The target is an EsaB/YukD family protein from an uncultured Blautia species, possibly a single domain of it. Its site combines an exposed strand bearing acidic side chains with a neighbouring helix bearing two tyrosines.

Target sequence: MRPFIIVSVQDEVGKFSYDMEIPTDIPVTQVTVNIAEVLNYYHKKEVMPMIGCRLWNKRTGKIISPDSTFAKEGIWQGDIIQIKR

Starting minibinder, 84 residues: MEEIIEKYRKLLNEEFKKRTGEDAPLSIIINIKPNGIIALSNGGKPPKSEEEAKKLKEYKAIQFEIWRELRPAYIKEMKEYLAQ

Here is the predicted structure of the unmutated complex.
């Protein structure tokens, strides 16, 4: 597995889509927090809560387990990851 | 830390223009922590046509290639900054 992959991170209603380079070997809970930090910094306001969000993979139709990693979950380069509240 | 981010955004955009002759789509590089996520995006709007989507995909491939070349230096600078 590559140490970093690029995925498209989207909100639930299609307001934004960002390509993000994500480490594949850190906990998904940390990935989720890091995504929120990046989005809120770029938008200069809270567009994603730091807690309570889940990541959903459009290709698999499944929630990405928070206790896992992107590598263990088998996330592919170019996957679409949707933020679920 | 913002100075390092802006430095590498500028380097990426300059190299993109050197390779393609065109200005890069909006590119952002945001890394809040050394092991954090780095966003490489054109401002979050989806393309409106197949032609626009194809062109965007080609440009993203070039931007990602350039970023992979810059990434080691960026991470080194960011780690040194954060260690102070």
């Amino acid at each position: 597995m590559r140490p970093f992959i690029i995925v498209s991170v989207q909100d639930e209603v299609g307001k934004f889509s960002y390509d993000m380079e994500i480490p594949t070997d850190i906990p998904v809970t940390q990935v989720t927090v890091n995504i929120a930090e990046v989005l809120n910094y770029y938008h200069k306001k809270e567009v994603m809560p730091m807690i309570g969000c889940r990541l959903w993979n459009k290709r698999t139709g499944k929630i990405i387990s928070p206790d896992s990693t992107f590598a263990k979950e088998g996330i592919w380069q170019g996957d679409i990851i949707q933020i679920k509240r | 830390m913002e100075e390092i981010i802006e430095k590498y955004r500028k380097l990426l955009n300059e190299e993109f223009k050197k390779r393609t002759g065109e200005d890069a789509p909006l590119s952002i590089i945001i890394n809040i922590k050394p092991n954090g996520i780095i966003a490489l995006s054109n401002g979050g709007k989806p393309p409106k046509s197949e032609e626009e989507a194809k062109k965007l995909k080609e440009y993203k491939a070039i931007q990602f290639e350039i970023w992979r070349e810059l990434r080691p230096a960026y991470i080194k600078e960011m780690k040194e900054y954060l260690a102070q």

All structures and binding effects here are computed, not measured. Each candidate modifies the parent, meaning the best design so far. Substitutions are always in the binder, and names such as Tyr41 belong to the target unless marked otherwise.

Problem. The first candidate changes lysine 7 to arginine, phenylalanine 16 to tyrosine, isoleucine 37 to phenylalanine and glycine 44 to alanine. Only the loop isoleucine has substantial contacts, with Met20, Ile22, Val31, Asn34 and Ile35. Is predicted binding worse than the parent's?

Solution. Yes, it is worse, and no reliable complex emerges. Phenylalanine may overfill this largely hydrophobic pocket, though its effect is not isolated.

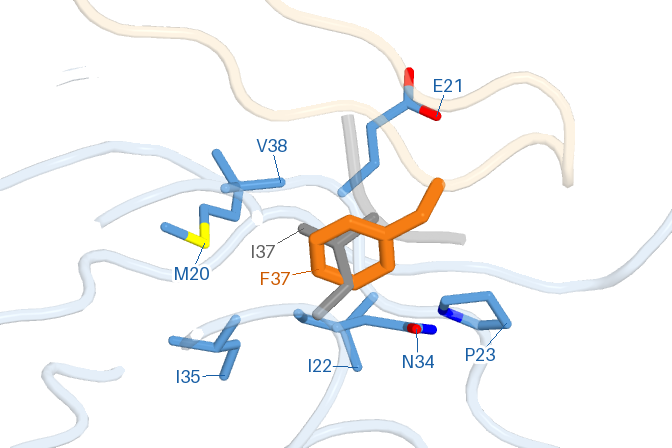
Isoleucine 37 to phenylalanine near Met20, Ile22 and Ile35, with the old side chain gray, the new orange and target residues blue. These views use one predicted model apiece and draw its polar contacts as dashes; only those that persist from model to model count as bonds in the text.

Problem. Binder Ile32, in a loop, rests against Glu37 and Val38. Does changing isoleucine 32 to histidine outperform the parent in predicted binding?

Solution. No, they perform alike, and the parent stays. Histidine keeps only Glu37 and the binder shifts, so gained and lost contacts may cancel.

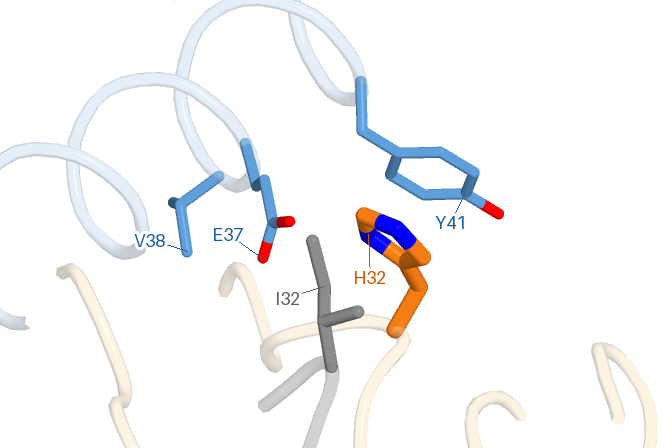
Isoleucine 32 to histidine beside Glu37, Val38 and Tyr41.

Problem. Take isoleucine 29 to leucine, asparagine 31 to proline, isoleucine 32 to histidine and isoleucine 37 to valine. The first two lack stable contacts; the others touch the target helix and pocket. Is the set expected to enhance or reduce affinity?

Solution. It is expected to enhance it, and becomes the parent. The binder shifts: leucine meets Tyr18 and Tyr42, histidine meets Glu37 and Tyr41, valine touches Ile22, Asn34 and Val38, and proline stays free. Better tyrosine packing may explain the joint gain.

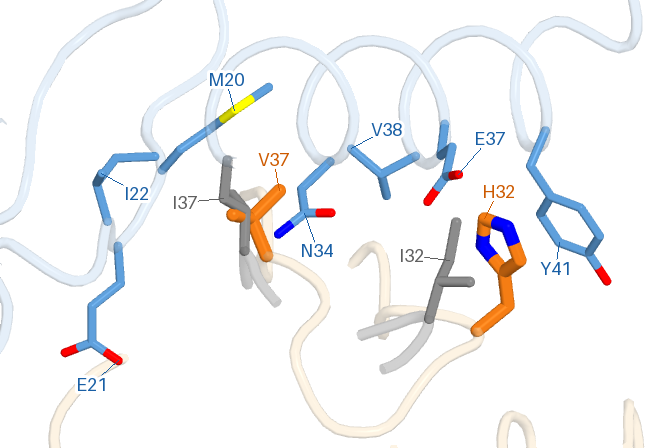
Isoleucine 37 to valine and isoleucine 32 to histidine, with Ile22, Glu37 and Tyr41.

Problem. On the binder's second helix, Arg68 and Arg71 form salt bridges with target Glu21, and the latter touches Phe4. In your opinion, do arginine 68 to histidine and arginine 71 to tryptophan push predicted affinity up or down?

Solution. Down. Histidine touches Phe4 and hydrogen-bonds to Glu21, while tryptophan finds no lasting partner. One hydrogen bond probably cannot replace two charge pairs.

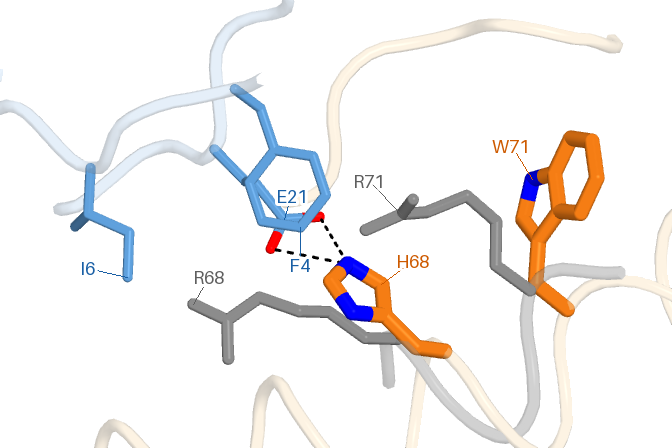
Arginine 68 to histidine and arginine 71 to tryptophan near Phe4 and Glu21.

Problem. Binder Arg9 has no regular contact, while binder Ala39, on the second strand, lies against Tyr18 and Met20. True or false: arginine 9 to lysine with alanine 39 to valine would cost predicted binding.

Solution. True, some is lost. Lysine grazes Tyr42, and valine adds Val38, which binder Val37 loses. The branched side chain may crowd its neighbour.

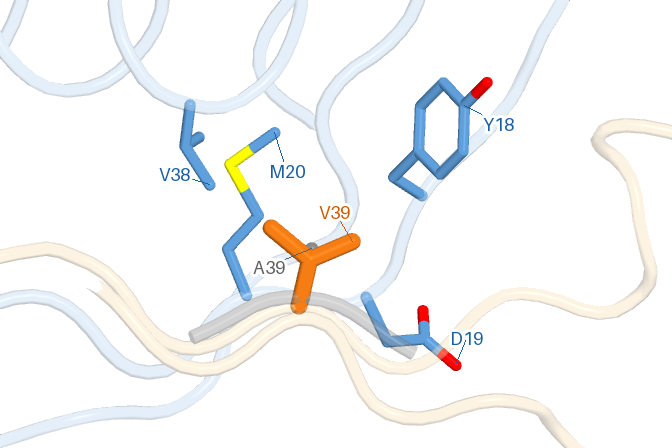
Alanine 39 to valine among Tyr18, Met20 and Val38.

Problem. Binder His32 touches Glu37 and Tyr41. Does histidine 32 to lysine make modelled binding worse?

Solution. Yes, it is worse. Lysine keeps Tyr41 but forms no salt bridge with Glu37, and binder Ile30 loses its backbone hydrogen bond to Tyr42. The flexible chain may support this loop less well.

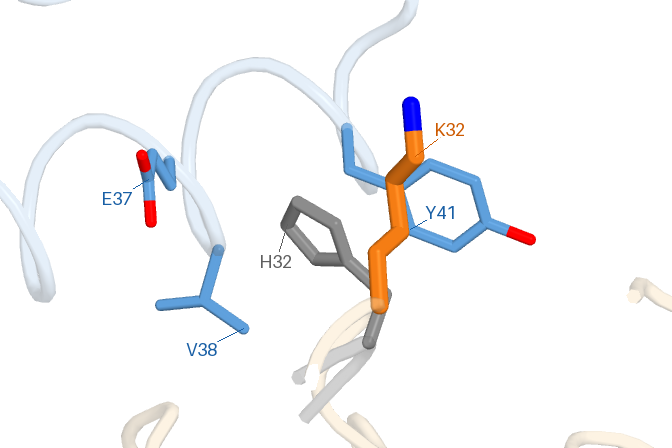
Histidine 32 to lysine beside Glu37 and Tyr41.

Problem. Consider isoleucine 30 to phenylalanine, histidine 32 to glutamate, leucine 40 to tryptophan and arginine 71 to isoleucine. The originals respectively engage Tyr42, Glu37 and Tyr41, the Asp19 backbone, and Phe4 and Glu21. Is this candidate predicted to outperform the parent?

Solution. No, it underperforms. Tryptophan preserves the backbone pairing, but phenylalanine only brushes Tyr41, glutamate keeps just Tyr41, and isoleucine moves to Met1. Lost salt bridges to Glu21 and, from binder Lys33, to Glu37 plausibly contribute.

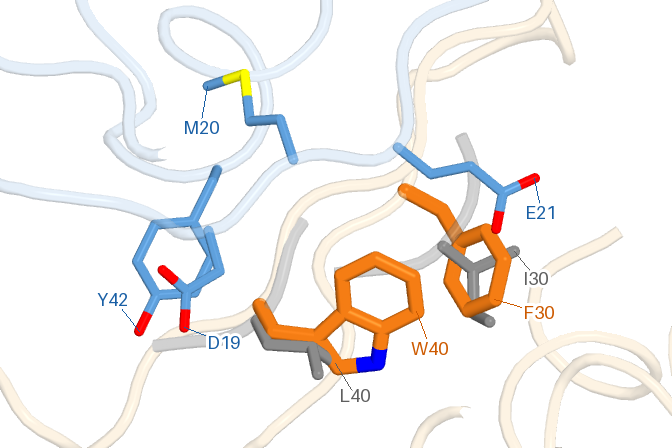
Leucine 40 to tryptophan and isoleucine 30 to phenylalanine, with Asp19 and Tyr42.

Problem. Alanine 24 to serine and lysine 48 to glutamate alter loop positions without persistent target contacts. Is the pair expected to be affinity-enhancing or affinity-reducing?

Solution. It is expected to be enhancing, and both substitutions carry forward. Neither new residue engages the target, so contacts do not explain the gain.

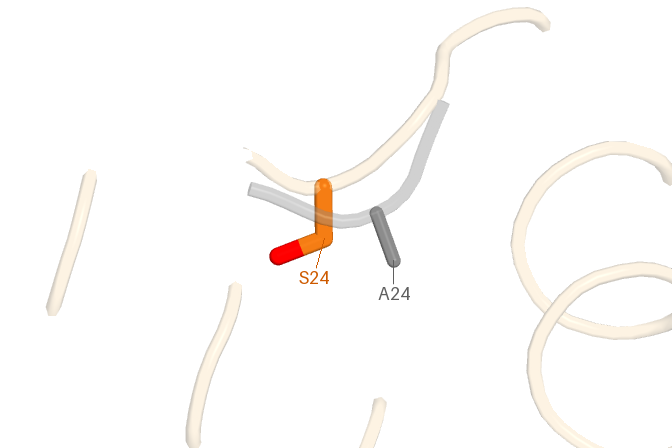
Alanine 24 to serine, with no target residue near enough to draw.

Problem. Take arginine 9 to alanine, isoleucine 30 to glutamine, arginine 68 to methionine and arginine 71 to histidine. The originals respectively graze Tyr42, hydrogen-bond to it through the backbone, pair with Glu21 and touch Phe4. Would you say predicted affinity goes up or down?

Solution. Far down. In a shifted complex, alanine is unengaged, glutamine skims Tyr41 and Tyr42, methionine touches Ile6, and histidine keeps Phe4 and hydrogen-bonds to Glu21. Salt bridges to Glu21 and Glu37 disappear, a likely cost.

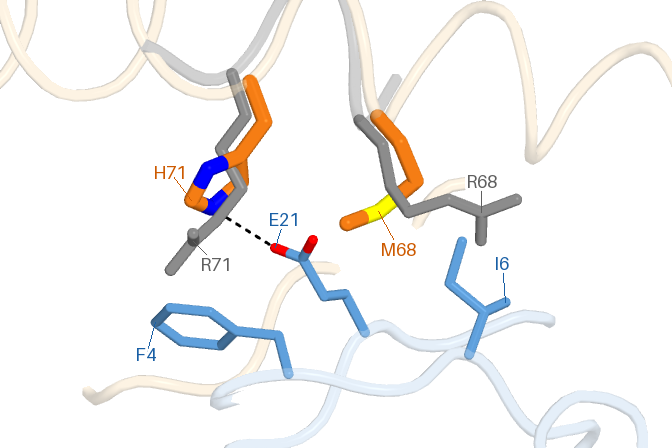
Arginine 68 to methionine and arginine 71 to histidine near Phe4, Ile6 and Glu21, with the old binder overlaid on the new pose.

Problem. Binder Ile5, in the first helix, leans on Tyr41. True or false: isoleucine 5 to valine would cost predicted binding.

Solution. False; the predicted gain is large, and this becomes the parent. Valine only grazes Tyr42, but binder His32 gains a hydrogen bond to Tyr41. Removing one carbon may let that tyrosine settle against the loop.

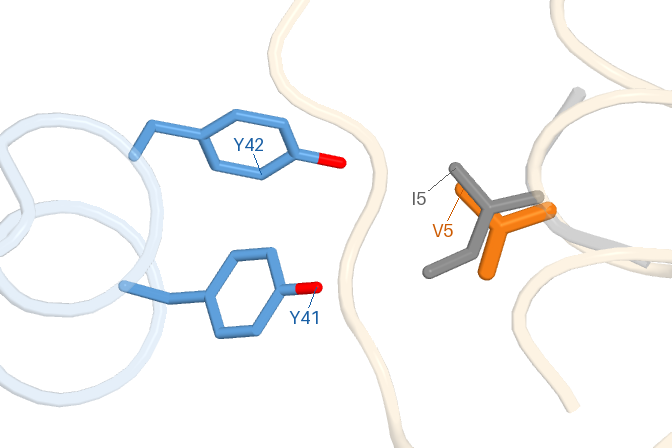
Isoleucine 5 to valine beside Tyr41 and Tyr42.

Problem. Binder Gly36, in a loop, brushes Asn34, and binder Lys60, on the second helix, forms a salt bridge with Asp19. Is glycine 36 to asparagine with lysine 60 to proline predicted to bind worse?

Solution. Yes, far worse. Asparagine reaches Pro23 and Ile26, but proline scarcely meets Ile6 and Asp19, and hydrogen bonds to Tyr41 and Tyr42 are lost. Proline removes the charge pair and may also distort the helix.

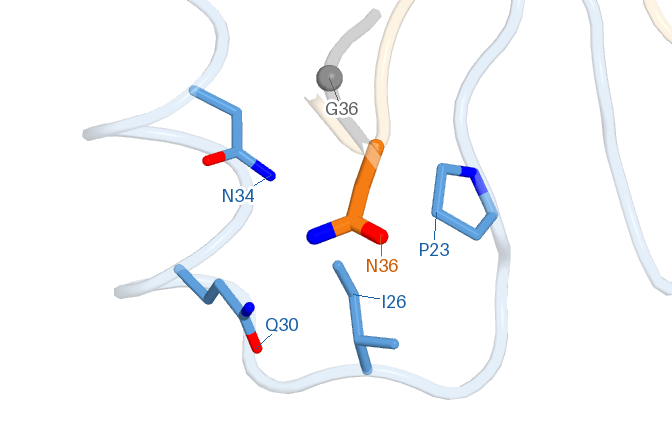
Glycine 36 to asparagine near Pro23, Ile26 and Asn34.

Problem. In the binder's loop, Pro31 skims target Val38, while binder Lys33 hydrogen-bonds to Asn34 and pairs with Glu37. Does proline 31 to methionine with lysine 33 to arginine outperform the parent in computed binding?

Solution. No, it underperforms greatly. Both new residues touch Val38 and Tyr41, methionine adds Tyr42, and arginine keeps the salt bridge. However, the binder shifts and loses hydrogen bonds to both tyrosines, which apparently outweighs the added packing.

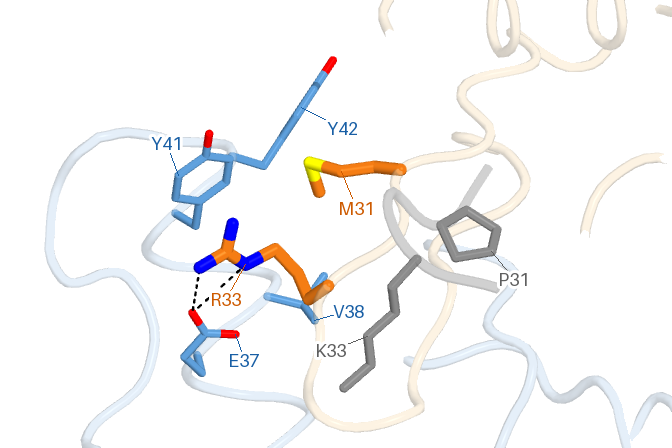
Lysine 33 to arginine and proline 31 to methionine near Glu37, Val38 and Tyr41, with the old binder overlaid on the new pose.

Problem. Arginine 68 to asparagine and arginine 71 to tryptophan replace the residues pairing with Glu21, the latter also touching Phe4. Should we expect enhanced or reduced affinity?

Solution. It is expected to be sharply reduced. Asparagine touches Met1 and Phe4 and hydrogen-bonds to Glu21, while tryptophan is unengaged. Again, a neutral donor seems a poor substitute for positive charge.

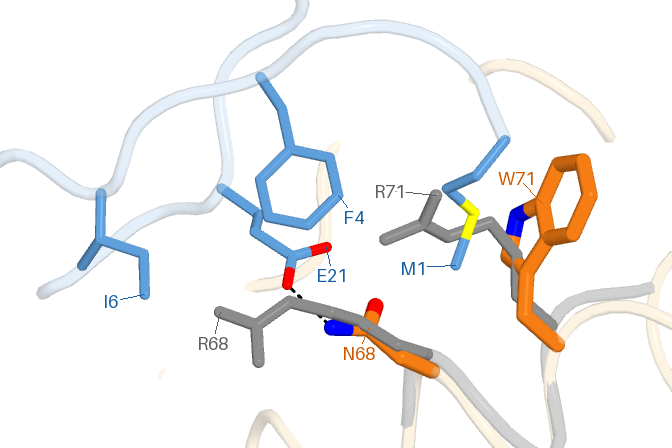
Arginine 68 to asparagine and arginine 71 to tryptophan near Met1, Phe4 and Glu21.

Problem. Consider glutamate 2 to aspartate, lysine 33 to leucine, phenylalanine 64 to aspartate and arginine 68 to tryptophan. The glutamate bonds to Tyr41, the lysine to Asn34 and Glu37, and the arginine to Glu21; the phenylalanine covers Ile6 and Asp19 through Glu21. Which way do you think predicted affinity moves?

Solution. Steeply down, with no dependable placement of the binder. Putting aspartate beside two target acids while removing two positive charges is probably unfavourable, though no substitution is isolated.

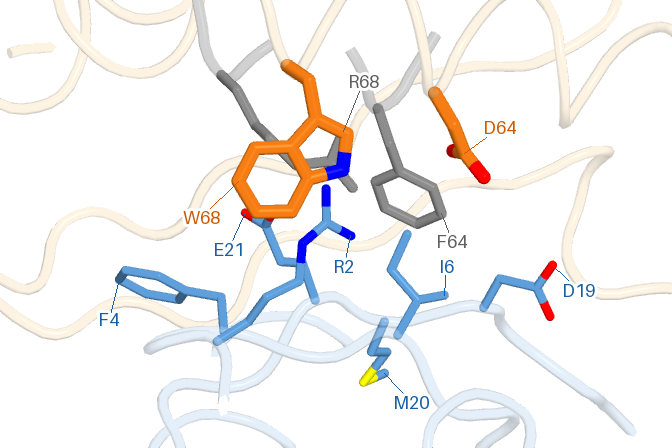
Phenylalanine 64 to aspartate and arginine 68 to tryptophan near Ile6, Asp19 and Glu21.

Problem. True or false: arginine 68 to tryptophan with arginine 71 to glutamate, at the positions holding Glu21 and Phe4, would cost predicted binding.

Solution. True, much is lost. The complex is too uncertain to assign contacts, but glutamate plausibly repels Glu21 where arginine attracts it.

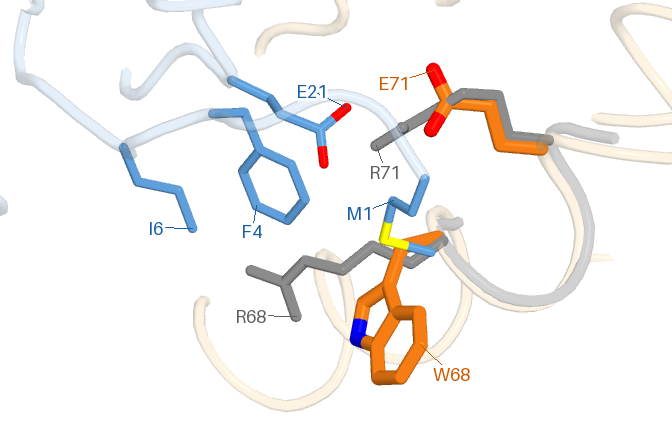
Arginine 68 to tryptophan and arginine 71 to glutamate beside Phe4 and Glu21.

Problem. Binder Leu29, on the first strand, contacts Tyr18 and Tyr42, and binder Lys60 pairs with Asp19. Is modelled binding worse after leucine 29 to tyrosine and lysine 60 to histidine?

Solution. Yes, much worse. Tyrosine leaves Tyr18 to lie against Val38, Tyr41 and Tyr42, and histidine trades the Asp19 salt bridge for a hydrogen bond. Lost charge and rearranged hydrogen bonds around Tyr41 and Tyr42 may both matter.

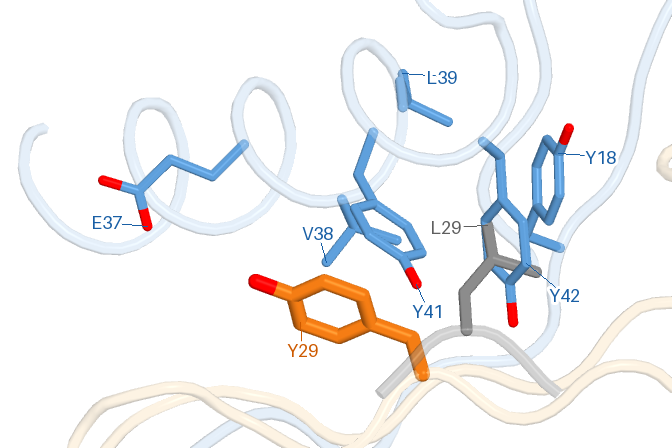
Leucine 29 to tyrosine among Tyr18, Val38, Tyr41 and Tyr42.

Problem. Take glutamate 2 to aspartate, leucine 40 to isoleucine, serine 41 to tyrosine and arginine 68 to lysine. The originals respectively contact Tyr41, the Asp19 backbone, Tyr18 and Glu21. Is this candidate predicted to outperform the parent?

Solution. No, it underperforms. The first three keep their partners and tyrosine adds Phe16, but lysine loses Glu21. Its shorter reach may be responsible, suggesting that charge alone is insufficient.

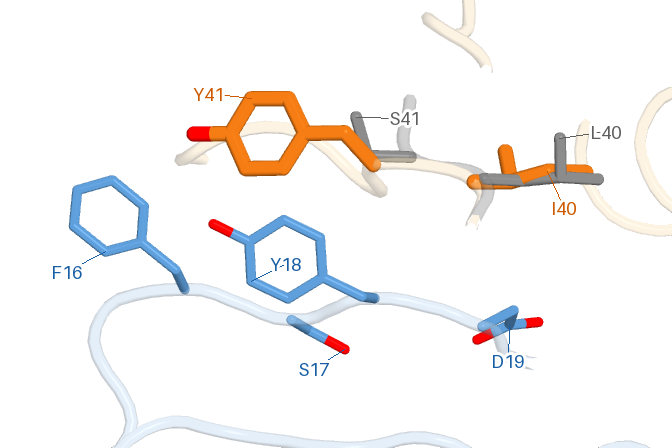
Serine 41 to tyrosine and leucine 40 to isoleucine beside Phe16, Tyr18 and Asp19.

The best design is the isoleucine 5 to valine candidate, which inherits binder Ser24, Leu29, Pro31, His32, Val37 and Glu48. It is predicted to bind far better than the start, with a confidently modelled interface.

Final sequence: MEEIVEKYRKLLNEEFKKRTGEDSPLSILIPHKPNGVIALSNGGKPPESEEEAKKLKEYKAIQFEIWRELRPAYIKEMKEYLAQ

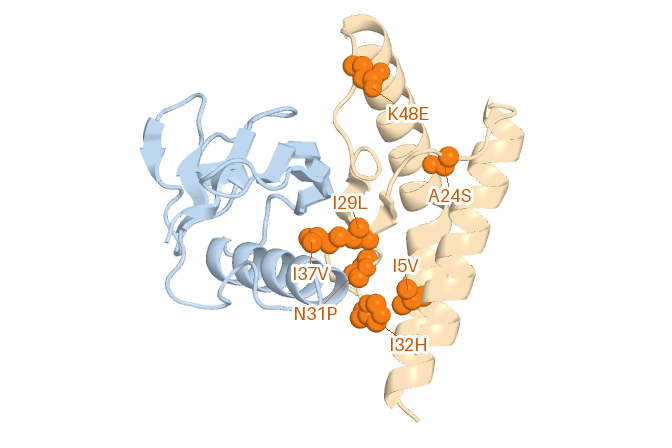
The final complex, with the target pale blue, the binder pale orange and side chains that differ from the start as orange spheres.

Along the target's acidic strand, the predictions favour backbone pairing between binder position 40 and Asp19, a lysine at 60 for Asp19, and arginines at 68 and 71 for Glu21, with phenylalanine at 64 covering Ile6 and Met20. Between strand and helix, they favour modest hydrophobic side chains: binder Leu29, Val37 and Ala39. At the helix, they favour binder Lys33 opposite Glu37, a compact valine at 5, and hydrogen bonds to Tyr41 and Tyr42 from binder Glu2, Arg9, His32 and the Ile30 backbone.

They disfavour removing positive charge opposite the target's acids, enlarging binder residues 29, 31, 37 or 39, and placing lysine at 32 or proline at 60. Most of these preferences are inferred from combined substitutions; only positions 5 and 32 are tested alone.